# Variants of a minibinder against a DUF2268 domain-containing protein

The target was a DUF2268 domain-containing protein from Alphaproteobacteria.

Target sequence: MGCRSKGGSPRRGRQRLPGAVIPETGTTGEAVRPGLFSLTIDHGTPNFARALRDGDLRRTVAHEAHHGMRMAGPGYGWTLGEALVSEGLAGRFVGHLFDSPPEPWECAVTDAELAANLPDDATLAGAGHDHRAWFFGAGRYPRWLGYTLGYRIVGDWLEADADTGGGAWVDIPAPDVIVAARGRTLPNL

Starting binder, 88 residues: MIRIIVEVYDKNGKQIAKVDFNYNKGEKPMEIIDRKKFLPNVKEILEQIDEVFKEKKKLIEELKKEGKSDEEIDKILKAVKIKIEKDN

The two are predicted to dock like this:
């Protein structure tokens, strides 16, 4: 049984937005309803200062609104593959809405770094994956690998077959997105 | 506590979404009430919410310079109601 689809994603705020409340610590009820989530934004952080300076808090909100909408369907997910797709969908959604370039974490690693750290099928299916290492860096994993990798995986889906006019952008199951990346971002699967 | 509240409605007055931002803590609970109407209108909704935040931030800072307490400021701030025209 994957991530419960009811409420805020417990996987979203892996320490990139200080003070962002991610319900997996057991401190909020926002995780219990589809479409309800909480964003906590620290006014003093670089992300909030940048968003405000650019006049564009909307990119941060759009990212989280995507997670919130997905909670009504497949949810954020529990496995590495599900987390990669959930973050990649949210990131590509933002870019689509605002015609914006990738965020710094969505283009943080080189092609060589991606190739050196590609997950196999067993790793993608791992519900006990080290989320912090994959998305924020630890040991051999570069910082923000998971955000960049997910962004690229979802990019392959968008190029191959996406009908973004309907709900598919929010509701597509993670395996279907990953299938689109086989032979492309994920060449050995 | 100073709150910025934005309520989003379709053209028929049915609520689509709500934001209840705690300015002092930076918390921004957002509720997507009608996903089917929210999704095709998300860009317009978020652009309007962003404009409300900018306007309210300016007002809050101005009222603080005038010496108003948080409670006084919160009473002056009213929920902003946004109506979207494309809800089909």
């Amino acid at each position: 049984m994957g991530c419960r689809s009811k409420g805020g994603s417990p996987r979203r705020g892996r320490q990139r937005l200080p003070g962002a409340v991610i319900p997996e610590t057991g401190t909020t009820g926002e995780a219990v309803r589809p479409g309800l989530f909480s964003l906590t934004i620290d006014h003093g952080t670089p992300n909030f200062a940048r968003a405000l300076r650019d006049g564009d808090l909307r990119r941060t909100v759009a990212h989280e609104a995507h997670h919130g909408m997905r909670m009504a369907g497949p949810g954020y997910g529990w496995t590495l593959g599900e987390a990669l797709v959930s973050e990649g969908l949210a990131g590509r959604f933002v870019g689509h809405l605002f015609d914006s370039p990738p965020e710094p974490w969505e283009c943080a690693v080189t092609d060589a770094e991606l190739a050196a750290n590609l997950p196999d099928d067993a790793t993608l299916a791992g519900a006990g994956h080290d989320h912090r290492a994959w998305f924020f860096g630890a040991g051999r994993y570069p910082r923000w690998l998971g955000y960049t990798l997910g962004y690229r995986i979802v990019g392959d889906w968008l190029e191959a077959d996406a009908d973004t006019g309907g709900g598919a952008w929010v509701d597509i199951p993670a395996p279907d997105v990953i299938v689109a990346a086989r032979g492309r971002t994920l060449p050995n699967l | 506590m100073i709150r910025i509240i934005v309520e989003v409605y379709d053209k028929n007055g049915k609520q689509i979404a709500k934001v209840d931002f705690n300015y002092n803590k930076g918390e921004k609970p957002m509720e997507i009430i009608d996903r089917k109407k929210f999704l095709p209108n998300v860009k317009e909704i978020l652009e309007q919410i962003d404009e409300v935040f900018k306007e309210k931030k300016k007002l809050i800072e101005e009222l603080k310079k005038e010496g108003k307490s948080d409670e006084e400021i919160d009473k002056i701030l009213k929920a902003v109601k946004i109506k979207i025209e494309k809800d089909n």

All structures and binding outcomes described here were computed, and none was measured.

## The pairing strand and the second helix

The first design made two changes to the starting binder, P29→I and D50→T. P29 sat in the binder's third strand, which paired with a target strand, and only grazed target F37, S38 and L39. D50, in the second helix, rested against target R58.

The result was a better predicted binder and became the current lead. I29 packed against target L36, while T50 kept only a faint contact with R58. Binder K28 lost its packing on target L39, and binder L46 its contact with target F98. Isoleucine suits a strand better than proline, which lacks a backbone NH, so that is a plausible source of the gain, but neither change was tested alone.

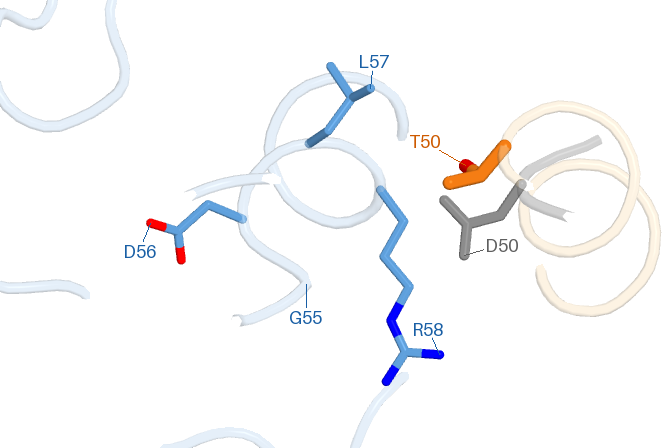
D50→T beside target D56, L57 and R58, with the old side chain in gray, the new one in orange and target residues in blue. Throughout, dashed lines are the polar contacts of just the one model drawn; the text follows the consensus of the predictions, so the two can differ.

The next design carried K28→L, in the same strand. In the current lead, K28 made a backbone hydrogen bond with target L39.

This change was computed to be highly favorable, and the design became the current lead. L28 kept the backbone bond, and binder L46 regained its contact with target F98. The leucine showed no steady packing of its own, so the contacts did not explain the size of the gain. The position lay near the nonpolar target residues L39, I41, L57 and V61, and leucine may have avoided the cost of holding a charge among them.

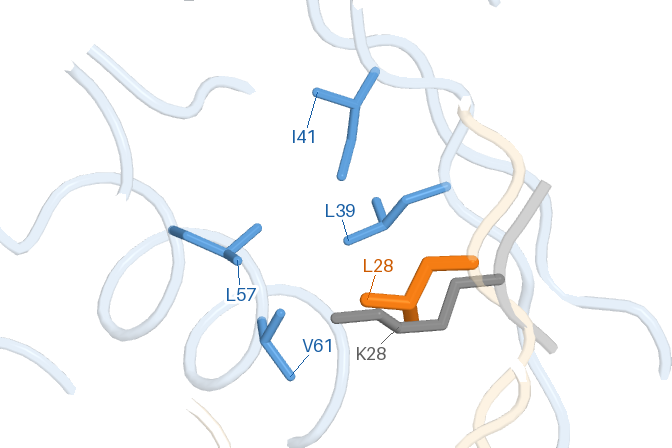
K28→L with target L39, I41, L57 and V61.

K57→F changed a lysine in the second helix that lay against target F48 and A49.

Predicted binding was about the same, and the change was not kept. F57 touched target H43, F48 and L52, and binder Y23 gained packing and a backbone hydrogen bond with H43. However, binder F21 and F53 both lost contact with F48. The new ring seemed to displace other aromatic contacts, leaving little net gain.

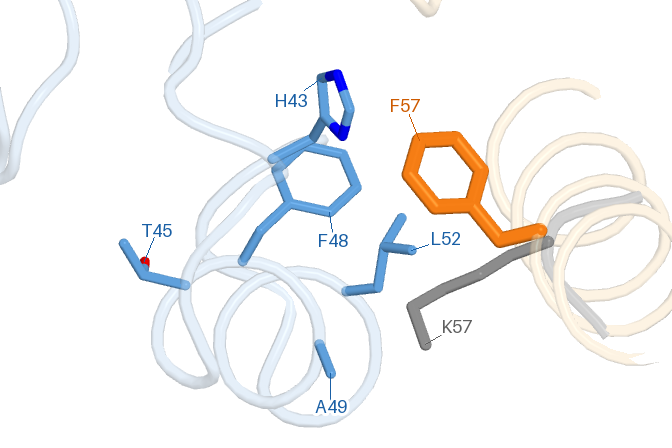
K57→F with target H43, F48, A49 and L52.

L28→Y and M30→W placed two large aromatic residues in the pairing strand. Binder L28 had a backbone bond to target L39, while M30 both bonded to the backbone of target F37 and packed against that residue.

This design was a much poorer predicted binder and was set aside. Both backbone bonds survived, with Y28 packing against target L39, I41 and L57, and W30 against F37 and V61. In the second helix, L46 lost target F98 and F53 lost target L57. The rings may have crowded the space between strand and helix, although their separate effects were unknown.

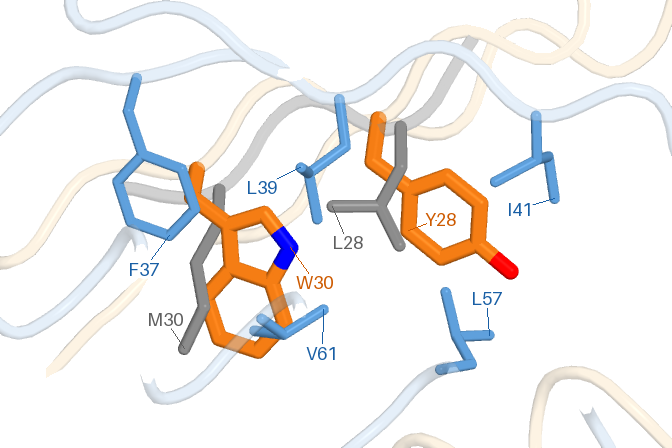
L28→Y and M30→W with target F37, L39, I41, L57 and V61.

Another design combined K25→L with L28→K. Binder K25, in the loop before the pairing strand, only brushed target I41 and H43, and L28 held its backbone bond to target L39.

The pair was predicted to be very harmful, so the current lead stayed. L25 scarcely reached target T40. K28 kept the backbone bond and lay against target V61, but binder L46 and F53 lost their contacts with target F98 and L52, respectively. Since K28→L alone had been so favorable, its reversal was the likely main cause.

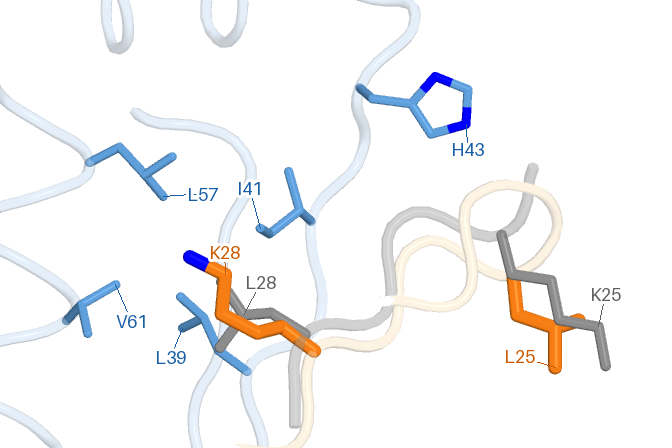
L28→K and K25→L with target L39, I41, H43, L57 and V61.

## The loop and the charged side chains of the second helix

Y23→I and E47→D were made together. Binder Y23, in the loop, packed against target F48, and E47, in the second helix, formed a salt bridge with target R58.

The combination was computed to be neutral and was not carried forward. I23 had no lasting contact with the target, while the shorter D47 still reached R58. Binder K43 also came close to the like charge of R58. Unless the two changes offset each other, neither the tyrosine ring nor the length of the acid mattered much.

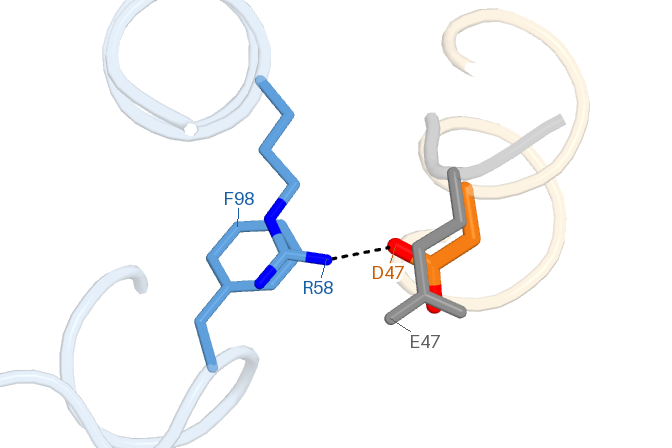
E47→D with target R58 and F98.

K43→R exchanged one positive side chain for another in the second helix, where the lysine lay across target L97 and F98.

It was predicted to be harmless but offered no advantage, and the current lead was retained. R43 preserved both contacts and added a hydrogen bond to the backbone of L97. Both residues have a long hydrocarbon stem for packing, and the added bond may have done little more than replace one with water.

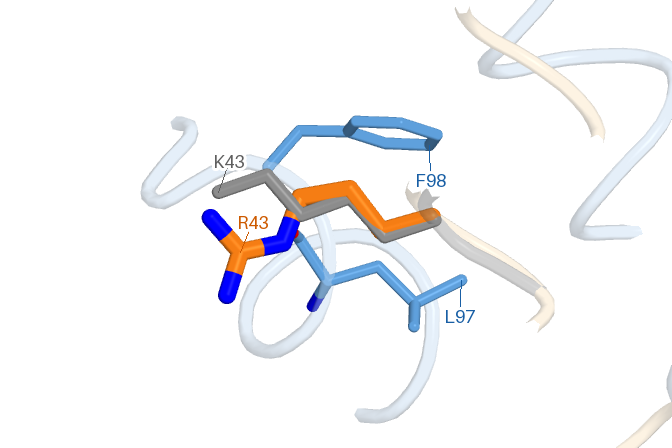
K43→R with target L97 and F98.

N24→I altered a binder loop residue that made only glancing contact with target H43.

The design was neither a better nor a poorer predicted binder, and N24 was kept. I24 formed a backbone hydrogen bond to H43, while binder L46 lost target F98. The new side chain found nothing on the target to pack against, which probably left its hydrophobicity unused.

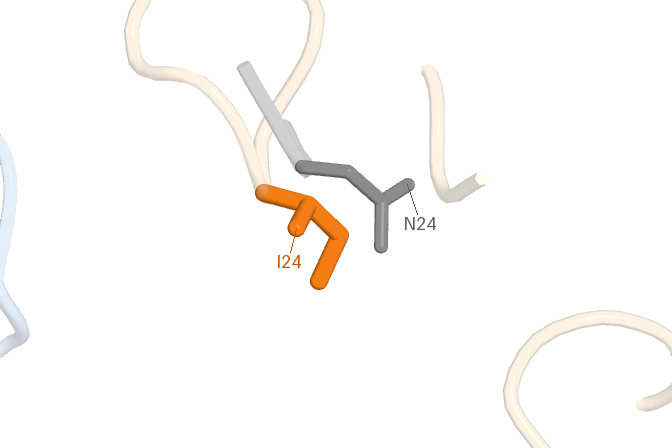
N24→I, with no target residue near enough to be drawn.

## The hydrophobic surface facing the strand and helices

L28→K was next paired with L39→I. Binder L28 bonded to the backbone of the target strand. The binder's own L39, in its first helix, packed against target M69, F93 and V170.

These changes were computed to be strongly unfavorable and were dropped. The binder could not be placed reliably on the target, so no new contacts could be assigned. The result agreed with the earlier cost of lysine at position 28, but this design could not separate that from the effect of the isoleucine.

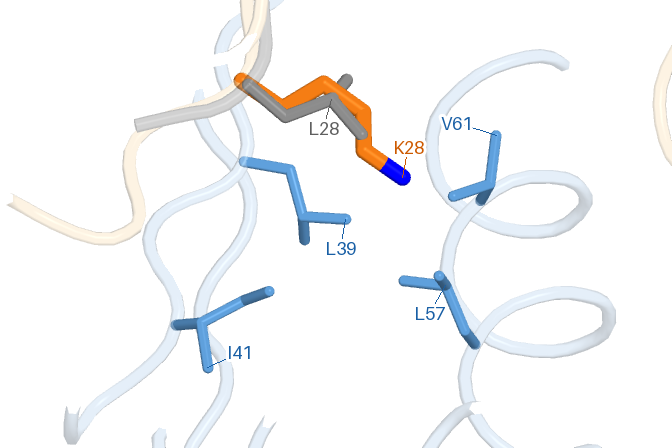
L28→K with target L39, I41, L57 and V61.

L28→F came with L46→E. Binder L28 had its backbone bond to target L39, and L46, in the second helix, sat against target V61, A62 and F98.

A poorer predicted binder resulted, leaving the current lead in place. F28 kept the backbone bond and packed against target F37, L39, I41 and V61. E46 touched target R58 and V61, but no longer A62 or F98. A carboxylate on this nonpolar patch could have been costly, as could the bulk of the ring, and the blame could not be divided between them.

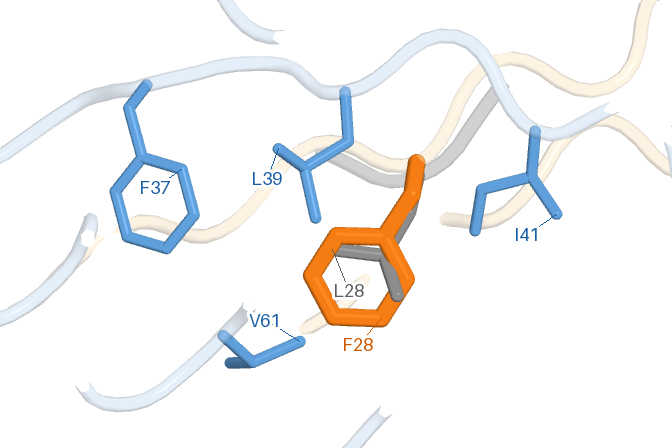
L28→F with target F37, L39, I41 and V61.

## The first helix and target M69, F93 and V170

L39→E put an acid in place of the binder leucine that touched target M69, F93 and V170.

The change was predicted to be harmless, though without benefit, and was not adopted. E39 still packed against M69 and V170 but lost F93. Its methylene groups may have stood in for part of the leucine while the charged tip remained in water.

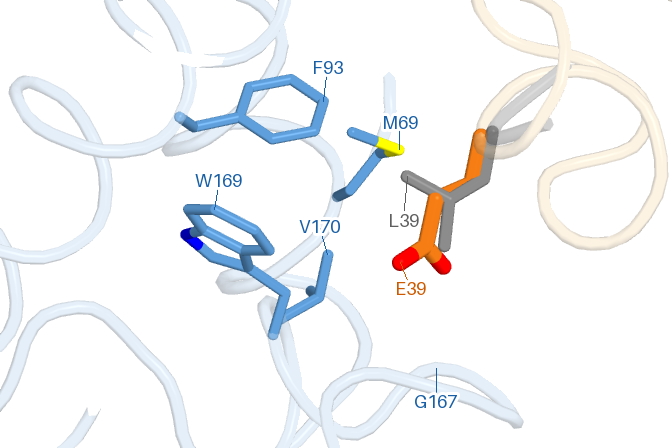
Binder L39→E with target M69, F93, W169 and V170.

L39→I was then tried alone, replacing the same leucine against target M69, F93 and V170 with its isomer.

This was computed to be unfavorable, and leucine stayed. I39 contacted target M69, G167 and V170 but not F93, and binder K43 gained a hydrogen bond to the backbone of target L97. Losing F93 could not be the whole reason, because glutamate had lost it without penalty. Unlike leucine and glutamate, isoleucine branches next to the backbone, which may have suited this helical site less well.

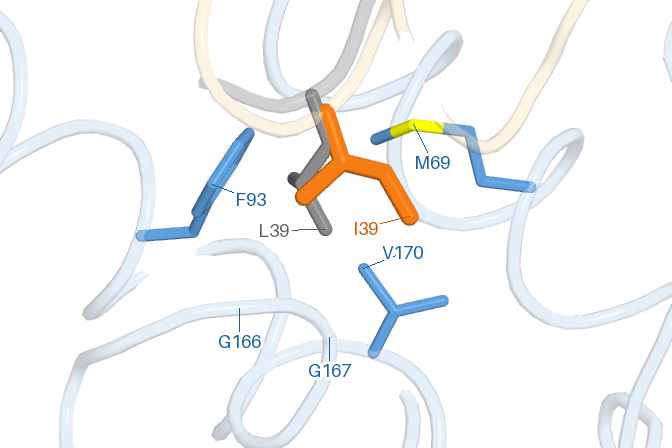
Binder L39→I with target M69, F93, G167 and V170.

L39→W brought a much larger side chain to the leucine's place against target M69, F93 and V170.

The design was a poorer predicted binder and was not kept. W39 retained those contacts and added target A65 and H66, while binder F21 reached target I41. However, binder R35, now touching target A72, lost its hydrogen bond to the M69 backbone and its salt bridge with target D171. Binder F38 also came off M69. The indole appeared to make room for itself at its neighbors' expense.

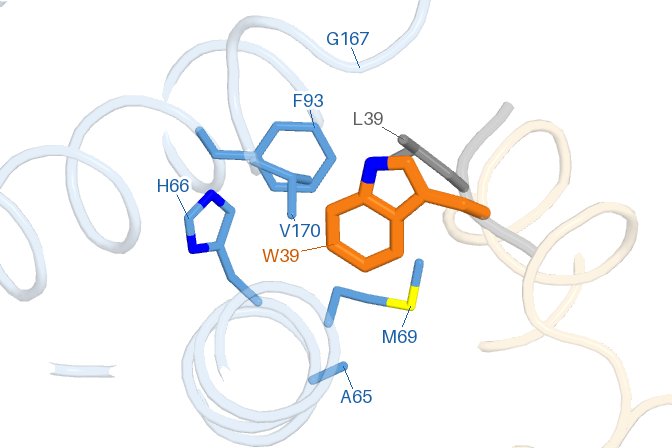
Binder L39→W with target A65, H66, M69, F93 and V170.

L39→R and L46→F changed both helices at once. Binder L39 had rested on target M69, F93 and V170, and L46 on target V61, A62 and F98.

Together they were predicted to be very harmful, and neither was carried forward. R39 packed only against F93, and F46 shifted to target L57, R58 and V61. Binder V42 traded target F93 for A62, K43 lost target L97, and E47 lost its salt bridge with R58. Binder I32 and R35 gained contacts with target M69 and A72, respectively. Such widespread differences suggested that the helices had settled differently, through either change or both.

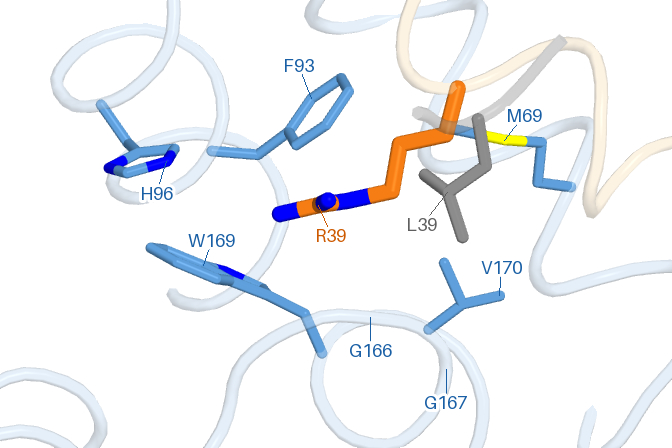
Binder L39→R with target M69, F93, H96, W169 and V170.

## The ends of the pairing strand

G26→L added a side chain at the start of the binder's pairing strand, where glycine made a backbone hydrogen bond with target I41.

The change was predicted to be helpful, and this design became the current lead. L26 kept the bond and packed against target G44 and F48. Binder F21 gained a contact with I41, while L46 lost target F98. Leucine probably covered surface that glycine left open, and it may also have steadied the strand.

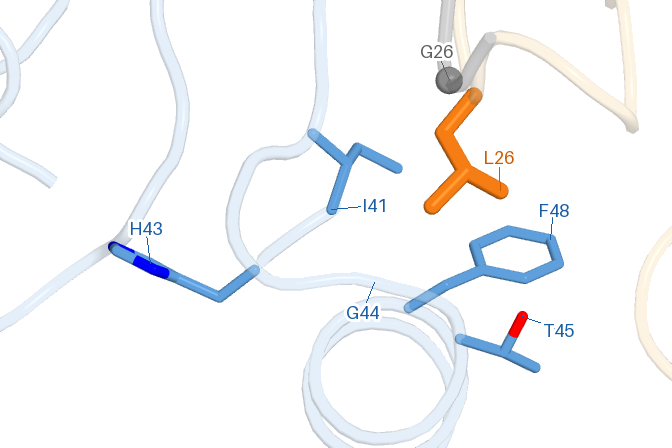
G26→L with target I41, H43, G44, T45 and F48.

E31→G removed a side chain near the other end of that strand. Binder E31 formed a salt bridge with target R33 and packed against target L36.

The outcome was a much poorer predicted binder, and E31 was retained. No dependable arrangement of the complex emerged, so contacts could not be read. Glycine can supply neither the charge nor the packing, and its flexibility may also have loosened the strand pairing.

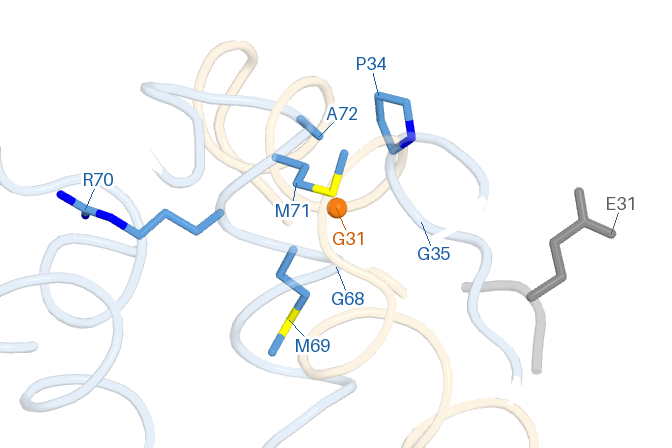
E31→G, with the variant laid onto the earlier design's pose, shown with target P34, G35, M69 and A72.

## The interface as a whole

The best design overall carried G26→L, K28→L, P29→I and D50→T. It was a far better predicted binder than the start, with a confidently modelled interface.

Best design: MIRIIVEVYDKNGKQIAKVDFNYNKLELIMEIIDRKKFLPNVKEILEQITEVFKEKKKLIEELKKEGKSDEEIDKILKAVKIKIEKDN

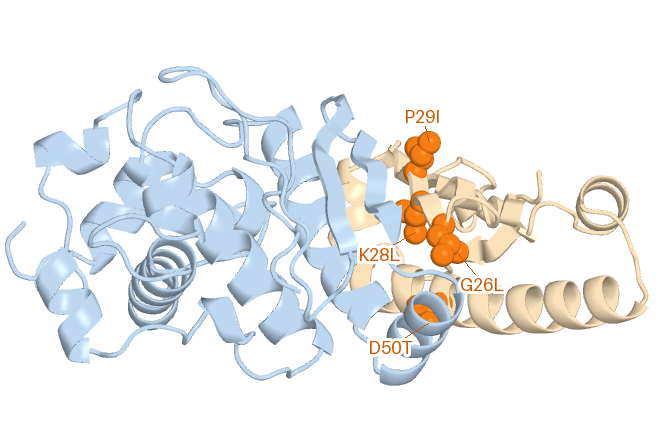
The whole final complex, with the target in pale blue, the binder in pale orange and side chains that differ from the start as orange spheres.

The predictions favored a binder strand whose positions 26, 28, 30 and 32 bonded to the backbone of target I41, L39, F37 and G35. Leucine was preferred over glycine at 26 and, most strongly, over lysine at 28. Glutamate at 31, facing target R33 and L36, was far better than glycine. Isoleucine at 29 and threonine at 50 were supported only as a pair. Aromatic residues at 28 or 30 appeared only in poorer designs, though always alongside another change.

In the helices, the favored design laid binder F38, L39, V42 and L46 over the largely nonpolar surface of target V61, A62, A65, M69, F93, L97 and V170. Salt bridges from binder R35 to target D171 and from binder E47 to target R58 flanked this patch. Position 39 did best with a medium-sized side chain unbranched next to the backbone, either leucine or glutamate. Leucine remained the best-supported choice at 46, although its replacements were never tested alone. Nearby, binder F21, Y23, L26, F53 and K57 gathered around target F48, and the changes tried at 23, 24, 43, 47 and 57 made little predicted difference.

The predictions argued most clearly against lysine at binder position 28, glycine in the pairing strand, and isoleucine or tryptophan at 39. They also gave no reward to large rings that gained contacts of their own while their neighbors lost theirs.